Scientist: The target is a 2OG-Fe(II) oxygenase superfamily protein from Pedobacter.

Target sequence: MDKSLYLDHLNLLPIPGEAFFYPDFFKEAESNTYFSFLSSIVKREAKLSMFFEQAGEPWPDQLLQIRDNIARAFEVEFNTCQLNYYRDGKDSMDWHRDNQKELGRYPFIASVSFGAPRIFQFRHYTEKIPIISVDLTHGSLLIMKAETQHLWEHRLPKTIVPAGPRINLTFRLIVK

Starting minibinder: REVPSMVIIIRGPGGRDAQVTIEFASEEQLDAFARLFRRSSDDDADDPEEILSELMKAARKRR

Here is the predicted structure of the unmutated complex.
């Protein structure tokens, strides 16, 4: 990452909750390398969803590199990673919140994207509006923290636009 | 029906732009969001586009 370029710190959420988007957190070349590596894991394991935890088997070095880069940049800690593989625009994630008890009261969640860009949306969990949409591009990072999982749902909607495969890595800290 | 909306451009550290679109429940909610960057002492903007334009002016007047 070129530290000479300042990241715009715009909170995407207009009321309580904090979400920040960094469209090219990883450079193109390294993003291509990570995507190729992670895709090879998906192919080898033949699973669209994989979970990595600190107490289990050692994580692949590349996954640790990504985790540690983000953890260092934001001065936080992660002990889990969820990998989700989206084959094309028909694979999706419906509206939900990451508000499980083991994540703590105010989870800091880092979502890294590689491969085909996909639209990502927030909406207020009771009013269903406002709706905030952002394109999660190759090498991008979305940070969700503070009251976000209390007040906002998020999703990755289906799309009819031809889309290639996408990988998402979601880093969390599970407490207990 | 047409809903009030806003488009924001975010520039990443490598110079790549990202577009963020916000759809609001009402003009009032859009107005409230736009005021994050200015004081409400400017009362001449009822149009959402004018409200956004006044955001930068209000910030400069306060400085």
């Amino acid at each position: 990452m070129d530290k000479s370029l300042y990241l715009d710190h715009l909170n995407l959420l207009p009321i309580p909750g904090e979400a920040f988007f960094y469209p090219d957190f990883f450079k193109e070349a390294e993003s291509n390398t990570y995507f190729s590596f992670l895709s090879s894991i998906v192919k080898r394991e033949a699973k669209l969803s994989m979970f990595f935890e600190q107490a289990g088997e050692p994580w692949p070095d590349q996954l640790l590199q990504i985790r540690d880069n983000i953890a260092r940049a934001f001065e936080v800690e992660f002990n889990t990673c969820q990998l989700n593989y989206y084959r094309d625009g028909k694979d999706s994630m419906d509206w939900h919140r990451d508000n499980q008890k083991e994540l703590g009261r105010y989870p800091f969640i880092a979502s890294v994207s590689f491969g085909a860009p996909r639209i990502f949306q927030f909406r207020h969990y009771t009013e269903k509006i406002p709706i905030i949409s952002v394109d999660l591009t190759h090498g991008s990072l979305l940070i969700m923290k503070a009251e976000t999982q209390h007040l906002w749902e998020h999703r990755l909607p289906k799309t009819i636009v031809p889309a290639g495969p996408r990988i998402n890595l979601t880093f969390r800290l599970i407490v207990k | 029906r047409e809903v009030p909306s806003m488009v924001i451009i975010i520039r990443g550290p490598g110079g790549r732009d990202a577009q963020v679109t916000i759809e609001f429940a009402s003009e009032e909610q859009l107005d409230a969001f736009a005021r994050l960057f200015r004081r409400s002492s400017d009362d001449d903007a009822d149009d959402p586009e004018e409200i956004l334009s006044e955001l930068m002016k209000a910030a400069r007047k306060r400085r």

All structures and outcomes here come from computed predictions of the interface, not from measurements.

What does R16->M + I22->V + F24->M do to the binder?

Colleague: It is predicted to be tolerated, with no real change, so the starting design remains the baseline. The binder repositions. On its second strand, M16 gives up arginine's salt bridge to target E28 but keeps a backbone hydrogen bond to target D24. V22 still touches target I132, and loop residue M24 rests against target P130.

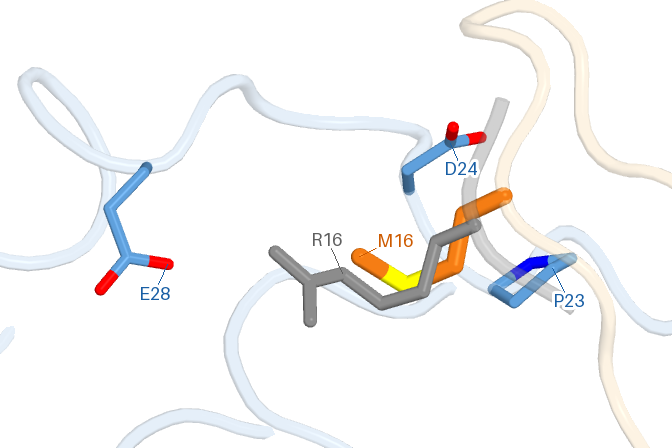
R16->M beside target P23, D24 and E28, with the old side chain gray, the new one orange and target residues blue. Here and below, any dashes link polar atoms that lie close in one sampled model; only those that persist from model to model count as bonds in the text.

Scientist: What about E49->S, in the binder's second helix?

Colleague: Computed binding goes up, and this becomes the baseline. The glutamate had no lasting contact. With the binder resettled, serine lies against target N11 and P14, and its backbone hydrogen-bonds to that of target I15. A small, uncharged side chain probably lets the helix approach this loop.

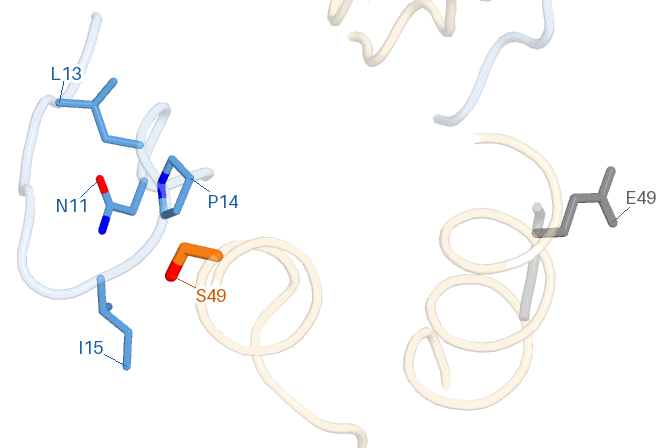
E49->S near target N11, L13, P14 and I15, with the old binder overlaid on the new pose.

Scientist: And G12->S, on the first strand?

Colleague: That is predicted to be very damaging and is dropped. Glycine only grazed target P23 and D24, whereas serine touches the first and hydrogen-bonds to the second. However, binder P48 loses target L10 and binder S49 loses target N11. In this background, the local gain may come at the helix's expense.

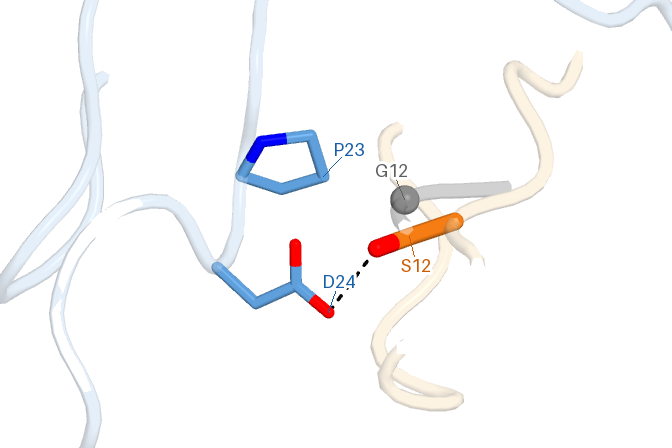
G12->S beside target P23 and D24.

Scientist: How does S5->Y + A18->V + R63->Y fare?

Colleague: It is far inferior by the score, so the baseline stands. Binder Y5 finds no partner, and V18 meets target F21 and P23 just as alanine did. At the binder's tail, Y63 forfeits a salt bridge to target E127, while binder G14 and G15 lose their backbone bonds to target D24. These losses may matter, but no single mutation can be blamed.

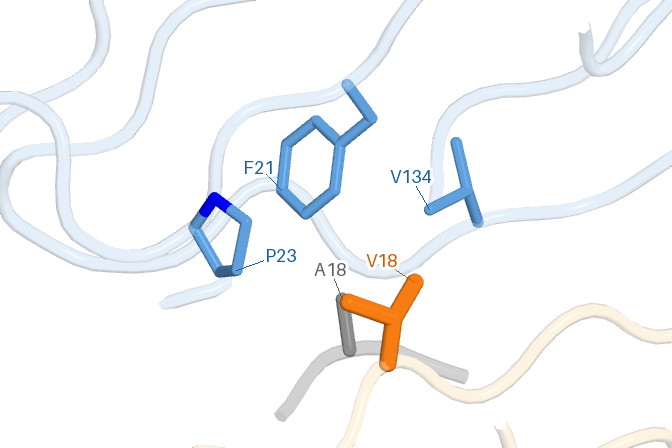
A18->V with target F21, P23 and V134.

Scientist: What happens with F24->Y + Q29->N + F37->Q?

Colleague: The combination is expected to hurt and is not kept. Binder Y24 reaches target I129 and I131. In the first helix, N29 meets target P14 and P130, and Q37 trades target L5 for L10. The binder also moves, separating its P48 and S49 from target L10 and N11, which may outweigh the additions.

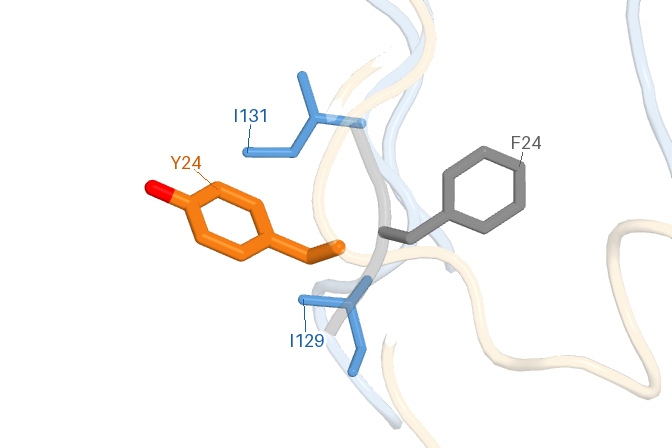
F24->Y next to target I129 and I131.

Scientist: And F24->Y + A25->R + S53->Q?

Colleague: Computed binding goes down sharply, leaving the baseline in place. Binder Y24 touches target P130, and R25 keeps alanine's contact with target I129. In the second helix, S53 had nestled against target P14 and I15, bonding to the latter's backbone. Q53 does neither, and nearby helix contacts vanish too. Glutamine may be too long here, though it is not tested alone.

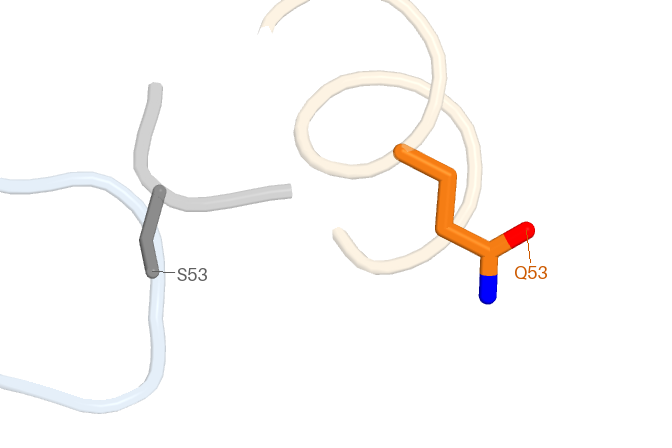
S53->Q, with the old binder overlaid on the new pose and no target residue near enough to draw.

Scientist: What does P48->F do?

Colleague: It is predicted to stabilize the complex, giving a new baseline. Proline in the second helix touched target L10, and phenylalanine spans both L10 and L12. The broad nonpolar ring plausibly covers these leucines more fully.

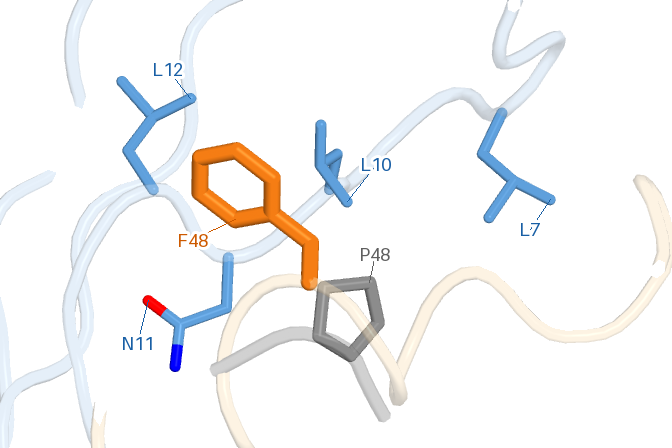
P48->F among target L7, L10, N11 and L12.

Scientist: How about R16->N + A45->G + R63->F?

Colleague: That set is predicted to destabilize the complex severely and is discarded. No reliable binding arrangement emerges, so the new contacts are unknown. Previously, binder R16 and R63 formed salt bridges with target E28 and E127, and binder A45 touched target L7. Glycine can also loosen a helix, but the causes cannot be separated.

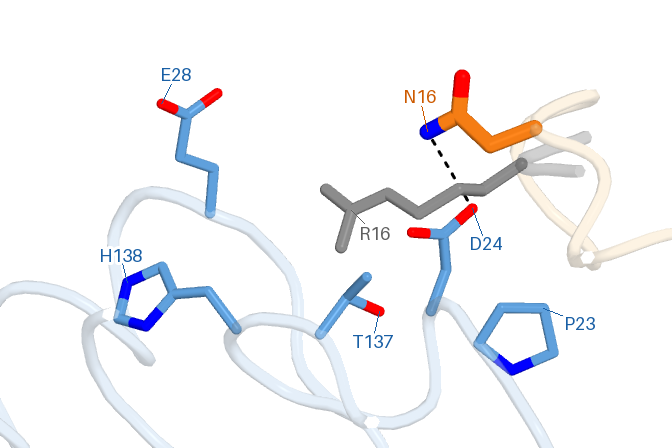
R16->N with target P23, D24, E28, T137 and H138.

Scientist: What comes of V3->K + P13->R + I22->V?

Colleague: This design is superior by the score, and all three mutations carry forward. Binder K3, like the valine, has no regular partner, and V22 preserves the contact with target I132. Loop residue R13 gains a backbone hydrogen bond to target D24. Unlike proline, arginine has a backbone NH to donate, which may contribute.

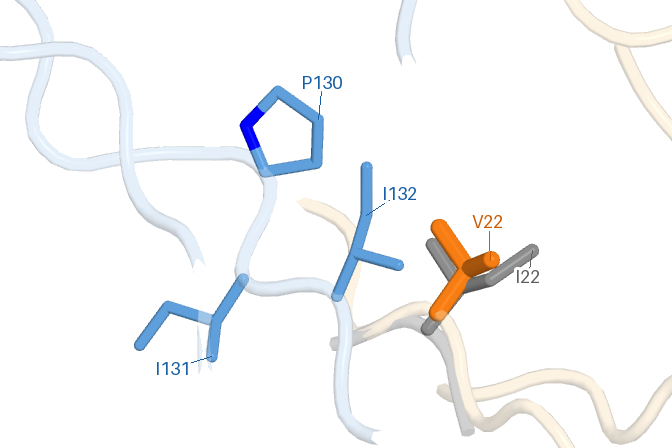
I22->V beside target P130, I131 and I132.

Scientist: And G14->S, in that same binder loop?

Colleague: It is predicted to be tolerated, without enough change to replace the baseline. Serine keeps the backbone bond to target D24 and adds a side-chain bond. Meanwhile binder G15 loses its bond to that aspartate, and binder I8 and I9 leave target L5, so the effects may cancel.

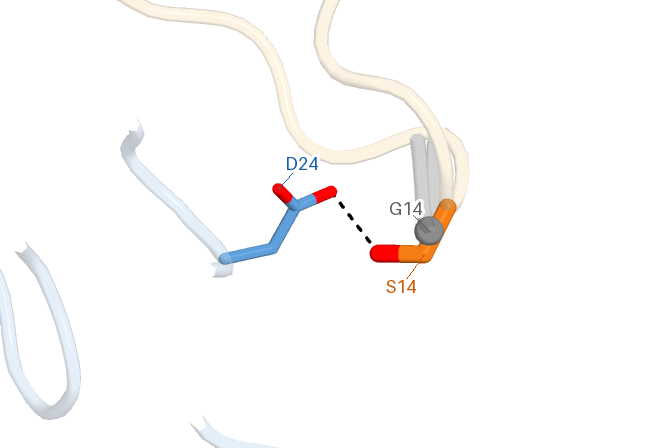
G14->S beside target D24.

Scientist: What about I10->L + G12->S + R16->I?

Colleague: Computed binding stays about level, and the baseline is unchanged. Binder L10 still meets the target's L10, and S12 again bonds to target D24. Binder I16 lies against target P23 and D24 without arginine's polar links. So the serine's earlier penalty seems to depend on context, and the salt bridge to target E28 appears dispensable here.

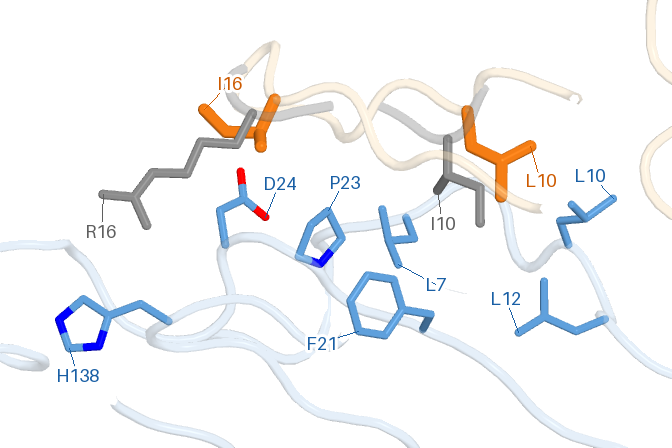
R16->I and I10->L among target L7, L10, L12, F21, P23, D24 and H138.

Scientist: How does R13->E + V20->I + E50->P turn out?

Colleague: It is expected to hurt badly and is set aside. Binder I20 retains valine's contacts with target L12 and V134. E13 loses the backbone bond to target D24, and P50 loses touch with target I15. Placing an acid near an aspartate and putting proline in a helix are both plausible causes.

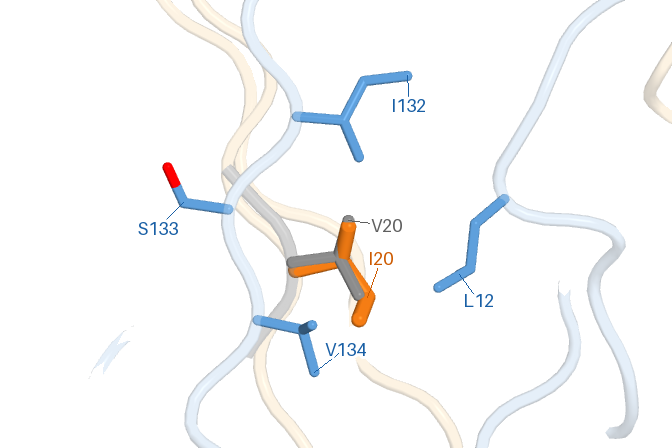
V20->I with target L12, I132, S133 and V134.

Scientist: And Q19->R + E23->T + F24->L?

Colleague: The trio is predicted to be advantageous and becomes the baseline. Binder R19 lies along target D135 and pairs with its backbone, extending the strand pairing. T23, a good strand former, maintains the backbone bond to target I131. L24 reaches target P130, where phenylalanine had no firm contact. Any of them could contribute.

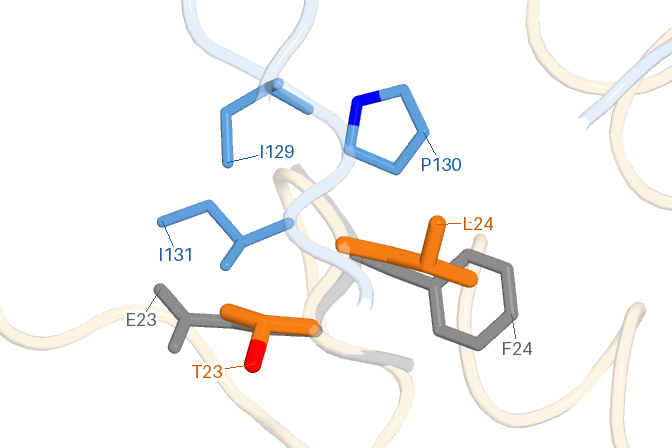
E23->T and F24->L along target I129, P130 and I131.

Scientist: What does L52->F do in the second helix?

Colleague: By the score it is much inferior, so leucine stays. The ring keeps leucine's contacts with target P14 and I132 and adds P130, but binder M56 loses target P14. The extra bulk may crowd a site that leucine already fills.

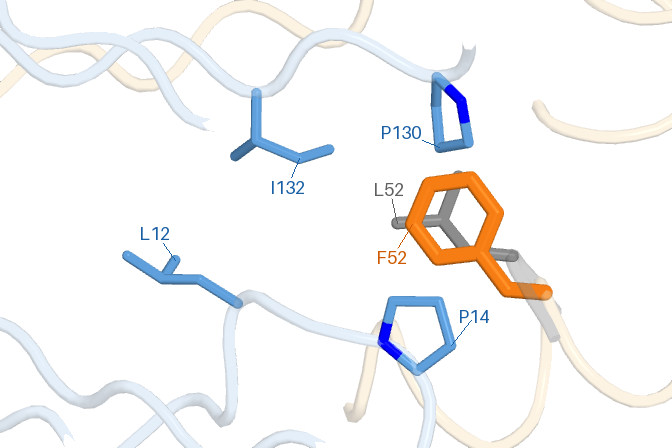
L52->F among target L12, P14, P130 and I132.

Scientist: How about A25->D?

Colleague: It is predicted to be neutral and is not adopted. In this binder loop, aspartate leans on target I129, which alanine only brushed. A charged group probably gains little from that nonpolar neighbor.

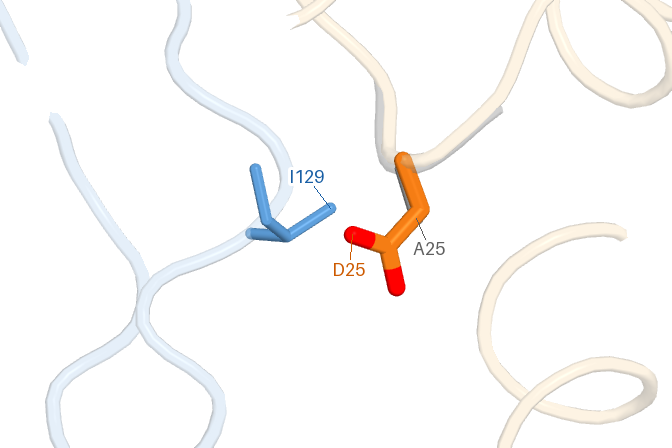
A25->D next to target I129.

Scientist: And F48->Q?

Colleague: Computed binding goes down steeply, so phenylalanine remains. Glutamine abandons target L10 and L12, merely skimming N11, L13 and P14. The binder shifts, and its R19 loses the pairing with target D135. Along with the earlier gain over proline, this suggests that the ring anchors the helix.

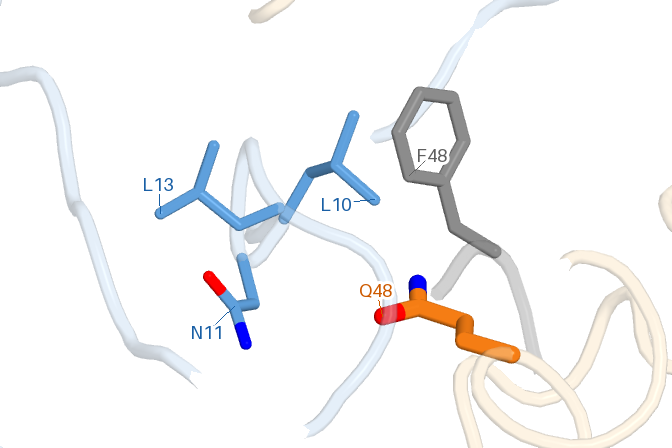
F48->Q near target L10, N11 and L13, with the old binder overlaid on the new pose.

Scientist: What happens with K61->A?

Colleague: That is expected to neither help nor hurt, and the baseline holds. Neither residue engages the target from this end of the second helix. Binder F37 and S40 pick up contacts with target K3, with no evident benefit.

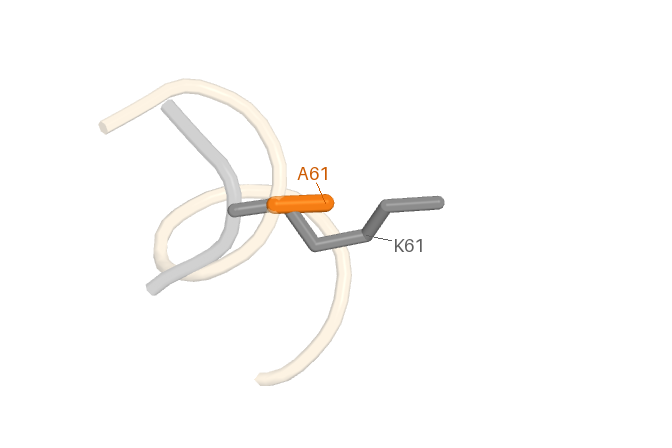
K61->A, with no target residue near enough to draw.

Scientist: What about L24->I?

Colleague: It is predicted to be strongly damaging, so leucine is retained. The binder loop loses its contact with target P130. Isoleucine branches nearer the backbone and may fit poorly, though that one contact hardly explains so large a drop.

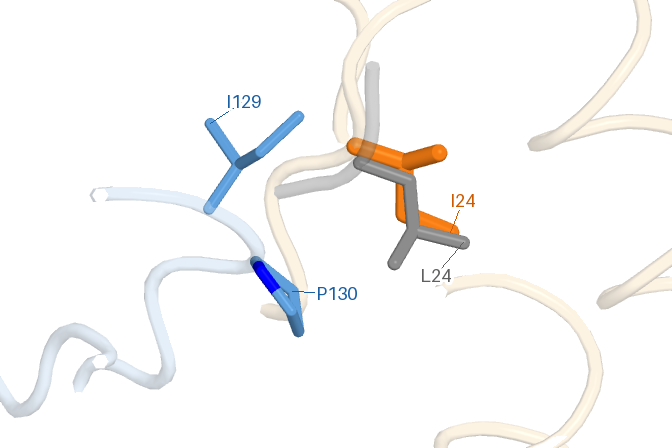
L24->I beside target I129 and P130.

Scientist: And R13->Y + A18->R + A45->F?

Colleague: These are predicted to destabilize the complex greatly and are not kept. In the current baseline, binder R13 touches target L5 and forms a salt bridge with target D8, and tyrosine loses both. R18 trades target F21 for P23, while F45 adds target H9 to its L10 contact. Binder G14 and R16 also lose links to target D24 and E28, respectively. The disrupted polar network may be responsible.

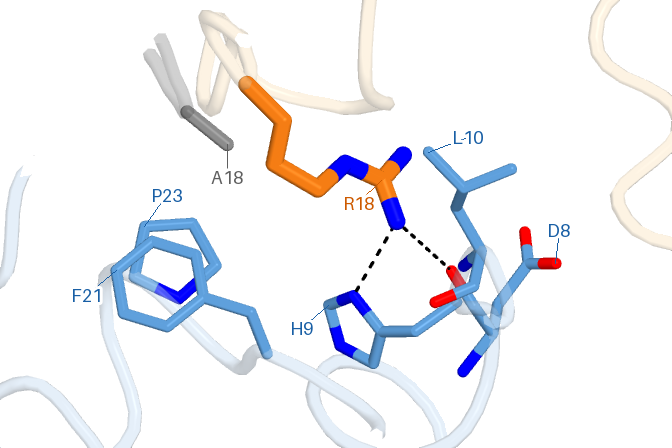
A18->R with target D8, H9, L10, F21 and P23.

Scientist: Which design comes out best overall?

Colleague: The one carrying V3->K + P13->R + Q19->R + I22->V + E23->T + F24->L + P48->F + E49->S. It is far superior to the start by the score, and its interface is predicted with confidence.

Its sequence is: REKPSMVIIIRGRGGRDARVTVTLASEEQLDAFARLFRRSSDDDADDFSEILSELMKAARKRR

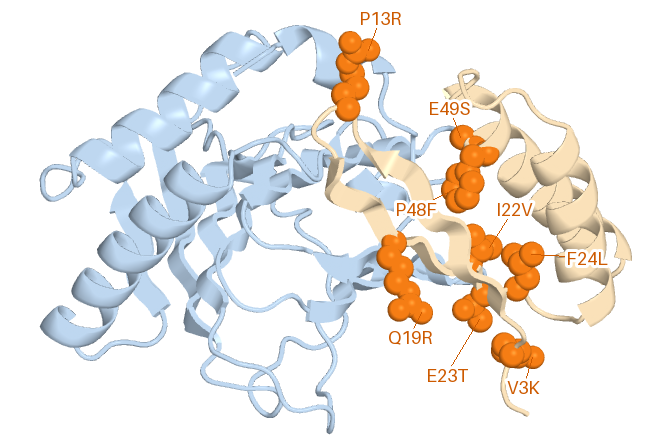
The final complex, with the target pale blue, the binder pale orange and side chains that differ from the start as orange spheres.

Scientist: So what does this target want from a binder?

Colleague: The predictions favor a paired strand beside a closely fitted helix. Binder R19, T21 and T23 bond backbone to backbone with target D135, S133 and I131. Modest nonpolar side chains at binder 18, 20 and 22 meet target F21, L12 and I132, and leucine at 24 reaches target P130.

On the helix, the clearest preferences are phenylalanine at 48 over target L10 and L12, a small serine at 49 against the target's N11 to I15 loop, and leucine at 52 between target P14 and I132. Binder S53 and M56 also cover target P14.

Around the edges, binder R13, R16 and R63 pair with target D8, E28 and E127, though none is tested alone, and nonpolar replacements at 16 are tolerated in combinations.

The predictions argue against glutamine at binder 48, phenylalanine at 52, isoleucine at 24 and, depending on the background, serine at 12. Added contacts offer little predicted benefit when the helix loses its own.